# A nanobody against a Streptomyces CATRA-associated small protein

Target, a CATRA-Associated Small Protein domain-containing protein from an unclassified Streptomyces: MDMLDAVRHWRLTPSGWARVQEALQELEAALQAEDERRVHRATALVGLCGPTRVGSSLSPGLDEPEAPPPSTLEIINRIVRRIAPDEETVPADDGR

Starting nanobody: QVQLVESGGGLVQAGGSLRLSCAASGYTDSNTHFGWFRQAPGKEREGVAAMLDDESDILYADSVKGRFTISRDKGKNTVYLQMDSLKPEDTATYYCAAMRIIGLVDLEFQWGQGTQVTVSS

Backbone model:
């Protein structure tokens, strides 16, 4: 849960988001299949693809980091609904 | 819990090589994965390389692909980062991290204290 909330605030290059989206798609599939090993691997891949202290250290002016694409947010929302159906899905940040 | 100690940093000329080691002690299990991160002065910490515990996937930052290699000695819970063809922009404090899966879809990070790598031109 905390990781998925953090992803909504990440800023990554477009290629970074492509990797994150692939990992989230695998996570969703693993959850649907109830395959614990696949869930753990997909969760680790999301964390490894993300910035978790990576920040904006990429080369300036080449690939600009950007907020999550709408397609990525939709995957996150589906996963959250599956694992915590009482949780509110959030297309935007709570602020701070 | 797991404790991480990095070693192998130092001063090296551009084009040179260093091998970093990360010794993990304490409890680890199949939900514990390892990575290398670095932080240059005035910049945010960035991921450099990471490996799943079962080695099913290895990730590198684009800036280090082909020059850095992550590897592991499972018998000693030691993770290595072989750094070849070093450039001045690789100058940073390098951190080992242990990543554990918590619950269903969450990660917990534990960090080492870091080791300095300085690459002179």
């Amino acid at each position: 849960m905390d990781m998925l909330d953090a992803v909504r605030h990440w800023r990554l290059t477009p290629s970074g988001w492509a990797r994150v989206q692939e990992a989230l798609q695998e996570l969703e599939a693993a959850l649907q299949a109830e395959d614990e090993r696949r869930v753990h691997r997909a969760t680790a891949l999301v964390g490894l693809c993300g910035p978790t202290r990576v920040g904006s250290s990429l080369s300036p002016g080449l690939d600009e980091p950007e907020a999550p694409p709408p397609s990525t947010l939709e995957i996150i929302n589906r996963i959250v609904r599956r694992i915590a159906p009482d949780e509110e899905t959030v297309p935007a940040d709570d602020g701070r | 819990q797991v404790q991480l100690v990095e070693s192998g940093g130092g001063l090296v000329q551009a084009g040179g090589s260093l091998r970093l080691s990360c010794a993990a002690s304490g409890y680890t299990d199949s939900n514990t994965h390892f990575g290398w991160f670095r932080q240059a002065p005035g910049k945010e910490r960035e991921g450099v390389a990471a490996m799943l515990d079962d080695e099913s996937d290895i990730l590198y930052a684009d800036s280090v692909k082909g020059r850095f290699t992550i590897s592991r000695d499972k018998g000693k819970n030691t993770v290595y980062l072989q750094m070849d063809s070093l450039k001045p922009e690789d100058t940073a404090t390098y951190y080992c991290a242990a990543m554990r899966i918590i619950g269903l879809v969450d990660l917990e990070f534990q960090w080492g204290q870091g080791t300095q790598v300085t690459v002179s031109s």

The site was a largely helical surface. The binder's CDR1 and CDR2 met the target stretch from Arg37 to Leu48. CDR3 reached the target's His40 and Thr43, its N-terminal residues, and a hydrophobic patch of Leu4, Leu27, Leu31 and Ile83.

All structures and outcomes were computed, not measured by experiment. Numbering is sequential along each chain, with no antibody scheme. Every substitution was made in the binder, starting from the best design so far, the incumbent.

## Gly103→Phe

Gly103 in CDR3 had no consistent target contact. With phenylalanine there, the complex was predicted to be about as stable as before. The ring found no steady partner either, while contacts elsewhere were merely reshuffled. The starting design remained the incumbent.

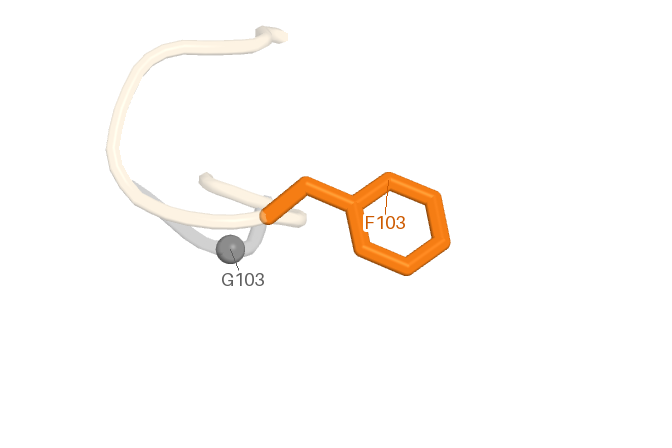
Gly103→Phe, with no target residue near enough to draw; close-ups show old side chains in gray, new ones in orange and target residues in blue. Dashes in these pictures mark polar contacts in a single prediction; a bond that most other predictions lack is treated as absent in the text.

## Leu59→Tyr

Leu59 in CDR2 lay against target Leu45 and Leu48. With tyrosine, the modelled complex seemed more tightly bound, and this design became the incumbent. Tyr59 kept both partners and binder Leu107 gained target Ala44, although binder Asp54 lost its salt bridge to target Arg37. The broader ring may have covered the leucines better in this pose.

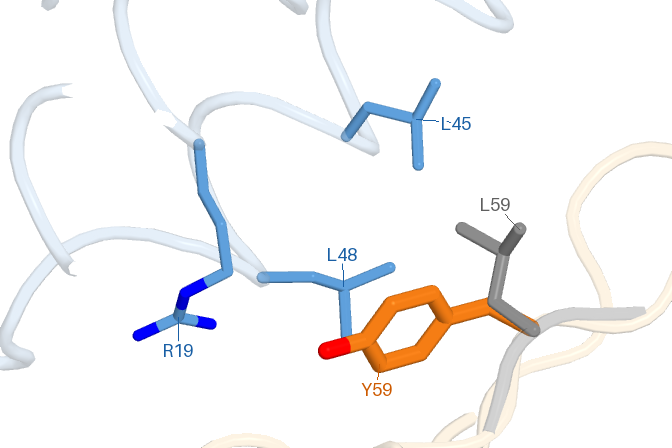
Leu59→Tyr near target Arg19, Leu45 and Leu48, with the old binder laid onto the new pose.

## Asp106→Gly

Asp106 in CDR3 touched target Met1 and hydrogen-bonded to the Met3 backbone, but sat near the like-charged Asp2. The glycine variant was expected to bind less tightly than the incumbent. Gly106 only grazed target Thr43. The lost hydrogen bond and packing apparently outweighed any relief from charge repulsion.

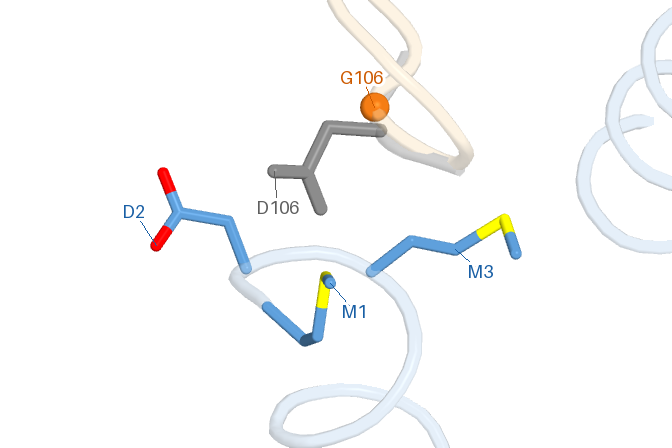
Asp106→Gly beside target Met1, Asp2 and Met3.

## Tyr59→Phe + Phe109→Leu

Tyr59 covered target Leu45 and Leu48, and Phe109 in CDR3 rested on target Gly47. This variant was a far weaker predicted binder than the incumbent. It yielded no reliable pose, so contacts could not explain the result or tell whether the missing hydroxyl or the missing ring mattered more.

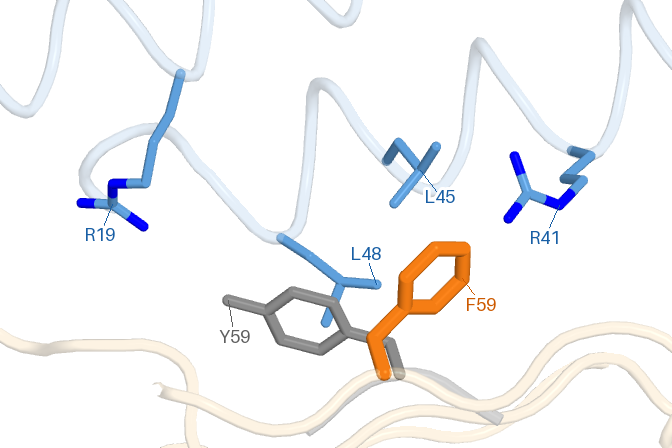
Tyr59→Phe near target Arg19, Arg41, Leu45 and Leu48, with the variant laid onto the earlier pose.

## Asp106→Ser + Phe109→Trp

Asp106 held the target's N-terminus, while Phe109 lay over target Gly47. Computed affinity fell sharply. Trp109 reached target Gly47 and Leu48, and binder Met99 and Val105 gained contacts, but Ser106 only brushed the target. Binder Tyr59 lost target Leu48, and binder Leu104 and Val105 lost target Leu31. The new contacts apparently did not repay these losses.

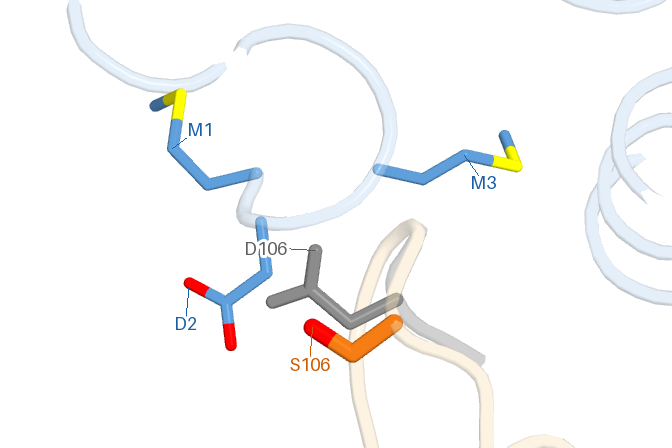
Asp106→Ser beside target Met1, Asp2 and Met3.

## Asp106→Ser

Here serine alone replaced the aspartate that engaged target Met1 and Met3. The complex was predicted to be less stable. Ser106 hydrogen-bonded to the target Met1 backbone, but its short, neutral side chain seemed a poor stand-in for a carboxylate. The loss was smaller than with Trp109 present, suggesting that tryptophan had added its own cost.

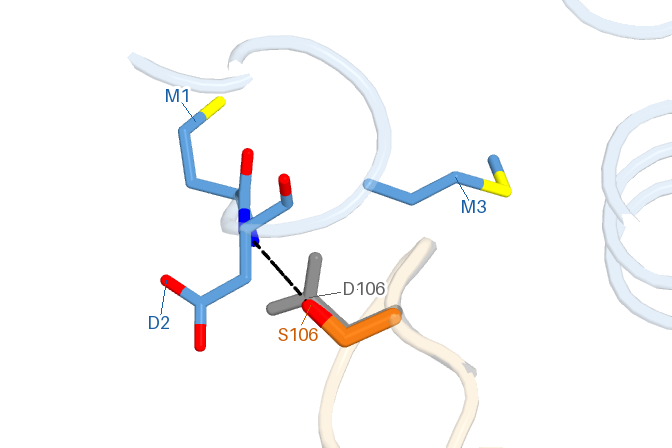
Asp106→Ser with target Met1, Asp2 and Met3.

## His33→Tyr

His33 in CDR1 contacted target Ala44. With tyrosine, the modelled complex seemed more tightly bound, and the new incumbent carried both Tyr33 and Tyr59. Tyr33 lay against target His40, while binder Val105 lost target Leu31. The larger ring plausibly found a broader surface on histidine than its predecessor had on alanine.

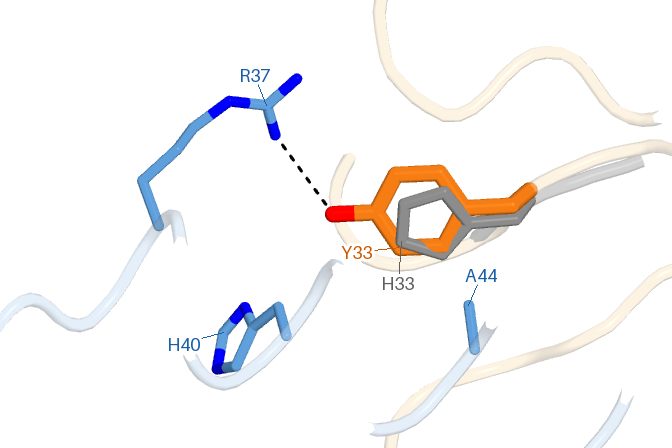
His33→Tyr near target Arg37, His40 and Ala44.

## Ile101→Lys

Ile101 in CDR3 packed against target His40 and Thr43. The lysine variant was expected to bind less tightly than the incumbent. Lys101 kept His40 and formed a salt bridge with target Glu36, but gave up Thr43, and binder Leu107 lost target Met3. In this pose, the ion pair probably did not make up for the lost packing.

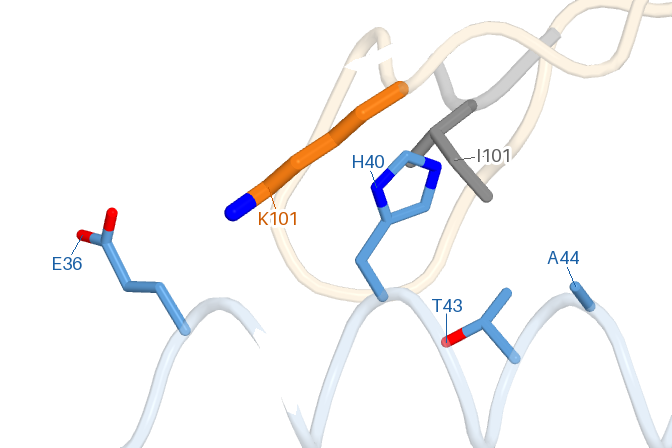
Ile101→Lys near target Glu36, His40, Thr43 and Ala44.

## Ile101→Lys + Asp106→Ser

Ile101 touched target His40 and Thr43, and Asp106 now hydrogen-bonded to the backbone of target Met1, Asp2 and Met3. The variant was a much weaker predicted binder. Lys101 packed against and hydrogen-bonded to His40, while Ser106 bonded only to Met1. Binder Met99 lost target Leu48, and binder Leu107 lost target Met3. The costs of the two substitutions appeared to accumulate.

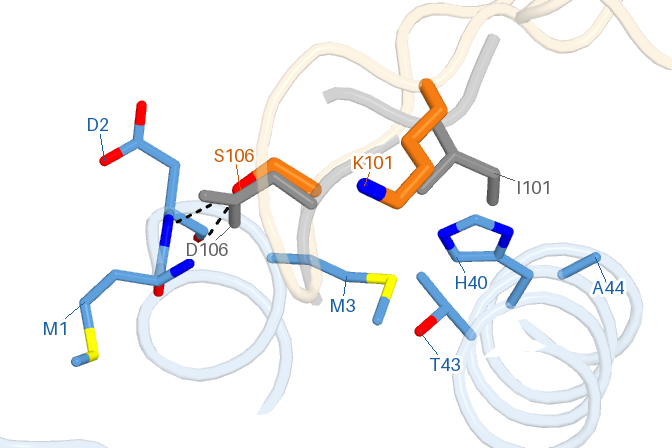
Ile101→Lys + Asp106→Ser with target Met1, Asp2, Met3, His40, Thr43 and Ala44.

## Asp106→Ser with Tyr33 present

Asp106, bonded along the target's N-terminal backbone, was again replaced on its own. Computed affinity decreased relative to the incumbent. Ser106 retained only the bond to target Met1. A carboxylate can accept hydrogen bonds from several neighboring backbone NH groups at once, which a hydroxyl probably could not match.

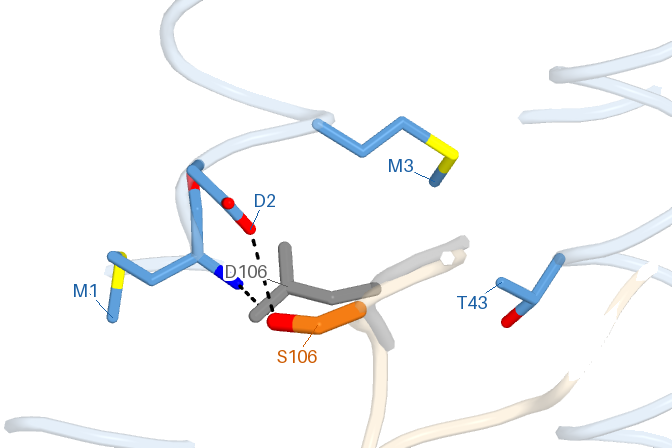
Asp106→Ser near target Met1, Asp2, Met3 and Thr43.

## Val105→Thr

Val105 in CDR3 nestled against target Leu4, Leu27 and Ile83. With threonine, the complex was predicted to be less stable. Thr105 kept those partners, but binder Asp106 lost target Met1 and sat close to Asp2, and binder Leu107 lost target Ala44. Threonine has nearly the shape of valine, so the likely cost was a polar hydroxyl in hydrophobic surroundings.

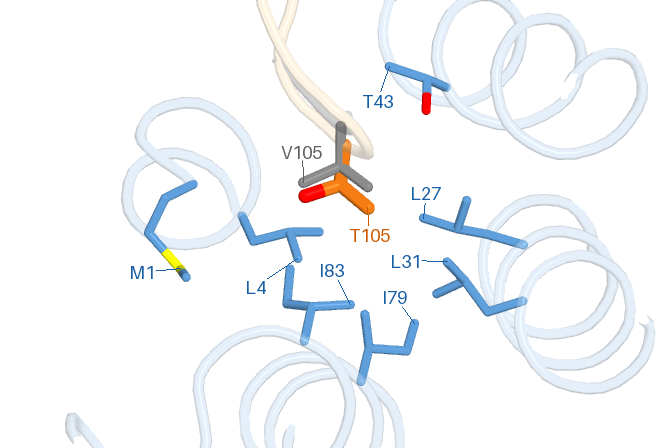
Val105→Thr among target Met1, Leu4, Leu27, Leu31, Thr43, Ile79 and Ile83.

## Leu104→Ile

Leu104 in CDR3 touched target Leu31, Val39 and Ile83. With isoleucine, the modelled complex seemed about as tightly bound, and the incumbent stayed. Ile104 kept only Ile83, suggesting that the other contacts mattered little when a similar aliphatic side chain remained.

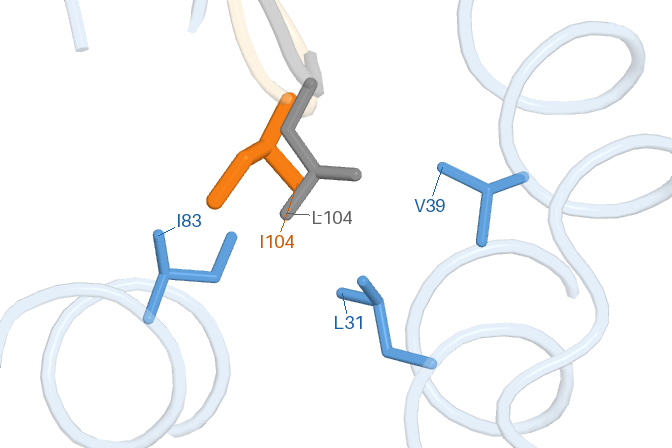
Leu104→Ile beside target Leu31, Val39 and Ile83.

## Asp106→Val

Asp106 bonded to the backbone from target Met1 to Met3. The valine variant was expected to bind far less tightly than the incumbent. Val106 only skimmed target Thr43. Binder Val105 lost target Ile83, and binder Leu107 lost target Met3 and Thr43. A branched side chain unable to hydrogen-bond probably unsettled its neighbors too.

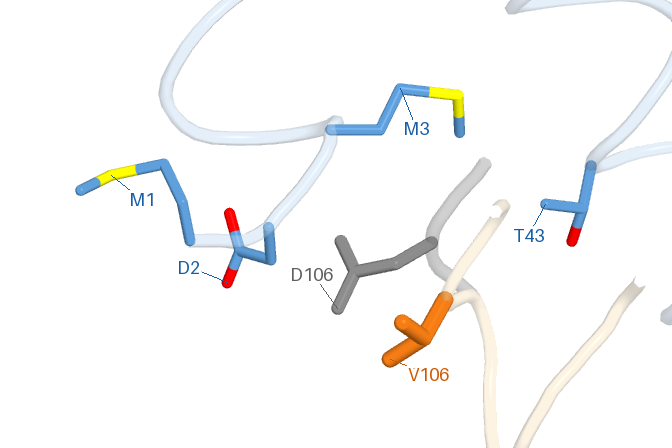
Asp106→Val near target Met1, Asp2, Met3 and Thr43.

## Gly103→Ile + Leu104→Phe

Gly103 had no steady partner, whereas Leu104 met target Leu31, Val39 and Ile83. This variant was a far weaker predicted binder. Ile103 made no lasting contact, and Phe104 only grazed target Met1 and Ile83. Binder Val105 lost Ile83 and binder Leu107 lost target Ala44, although framework Arg45 gained target Thr52. The added bulk may have distorted the loop, but neither substitution was tested alone.

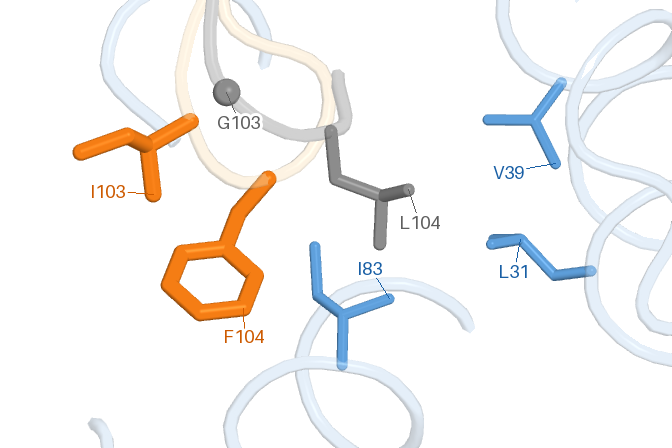
Gly103→Ile + Leu104→Phe near target Leu31, Val39 and Ile83.

## Tyr59→Leu + Ile101→Lys

Tyr59 lay on target Leu45 and Leu48, and Ile101 on target His40 and Thr43. Computed affinity increased, and this design became the incumbent.

The pose shifted. The restored Leu59 touched target Arg41 and Ala44 as well as both leucines, binder Tyr33 gained Arg41, and Lys101 kept only His40. Binder Leu52 lost target Arg41 and Leu45, and binder Leu107 lost Ala44. Lysine alone had been unfavorable, and tyrosine had earlier beaten leucine, so the gain probably depended on the combination, perhaps including Tyr33. Neither substitution could be credited separately.

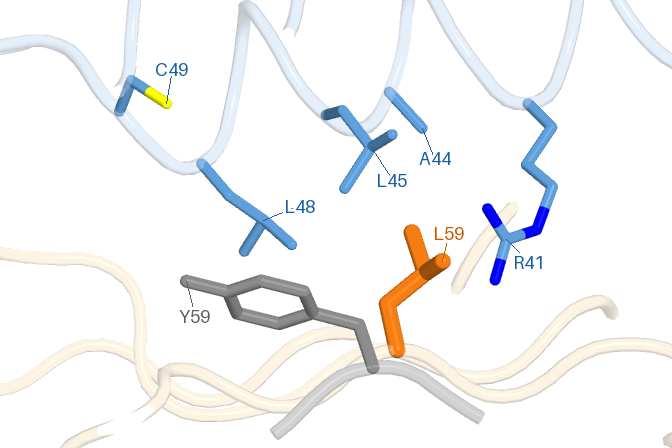
Tyr59→Leu near target Arg41, Ala44, Leu45, Leu48 and Cys49.

## Asp57→Ser + Leu107→Met

Asp57 in CDR2 formed a salt bridge with target Arg41, and Leu107 in CDR3 packed against target Met3 and Thr43. With both replaced, the complex was predicted to be much less stable. No trustworthy pose emerged. Losing the charge pair or changing the leucine's shape could each have contributed.

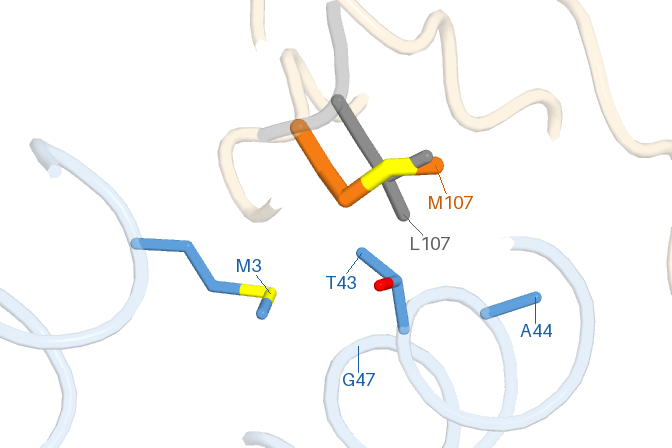
Leu107→Met near target Met3, Thr43, Ala44 and Gly47.

## Leu59→Arg + Val105→Lys

Leu59 touched target Arg41, Ala44, Leu45 and Leu48, while Val105 met target Leu4, Leu27, Leu31 and Ile83. The modelled complex seemed far more loosely bound, and its pose was uncertain. Both substitutions put positive charge where hydrophobic packing had been, a plausible cause, though their effects could not be separated.

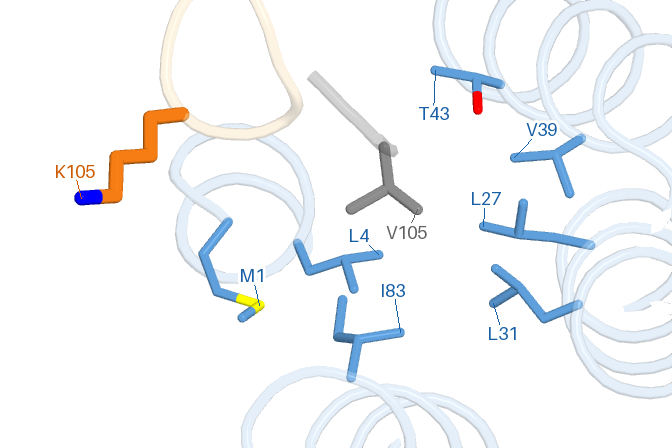
Val105→Lys among target Met1, Leu4, Leu27, Leu31, Val39, Thr43 and Ile83, with the variant laid onto the earlier pose.

## Asp106→Gly with Tyr33, Leu59 and Lys101 present

In the shifted pose, Asp106 still bonded to the backbone of target Met1, Asp2 and Met3. The glycine variant was expected to bind less tightly than the incumbent. Gly106 made only glancing contact with target Met3 and Thr43, and binder Tyr33 lost target Arg41. The carboxylate's hydrogen bonds again seemed to matter.

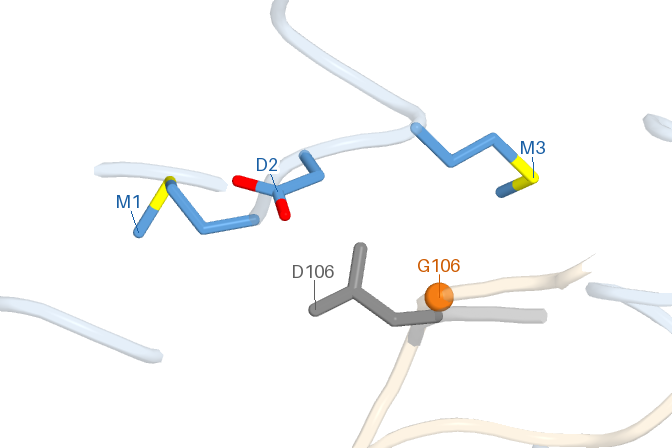
Asp106→Gly beside target Met1, Asp2 and Met3.

## The resulting design and the target's preferences

The best design overall was this one: QVQLVESGGGLVQAGGSLRLSCAASGYTDSNTYFGWFRQAPGKEREGVAAMLDDESDILYADSVKGRFTISRDKGKNTVYLQMDSLKPEDTATYYCAAMRKIGLVDLEFQWGQGTQVTVSS

It differed from the start by His33→Tyr + Ile101→Lys, position 59 having returned to leucine. It was predicted to bind far better than the starting nanobody, with moderate confidence in the modelled interface.

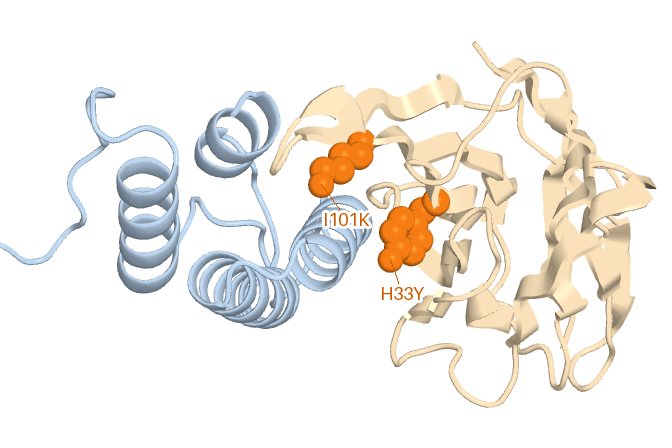
The whole final complex, with the target pale blue, the binder pale orange and side chains that differ from the start as orange spheres.

The predictions favored, most consistently, aspartate at binder position 106, bonded to the target's N-terminal backbone despite the nearby Asp2. Beside it, they favored nonpolar valine at 105 for the target's Leu4, Leu27, Leu31 and Ile83 patch, and accepted either leucine or isoleucine at 104.

Along the target helix from His40 to Leu48, they favored tyrosine at binder position 33 and a side chain with a broad nonpolar surface at 59, leucine or tyrosine according to context. Lysine at 101 was favored only together with Leu59. Binder Asp57, Leu107 and Phe109 also contacted this helix and seemed worth keeping, although they were changed only in pairs of substitutions.

The predictions argued against glycine, serine or valine at 106 and a hydroxyl at 105. Less certainly, they disfavored positive charges at 59 and 105 together, added bulk at 103 and 104 together, and tryptophan at 109.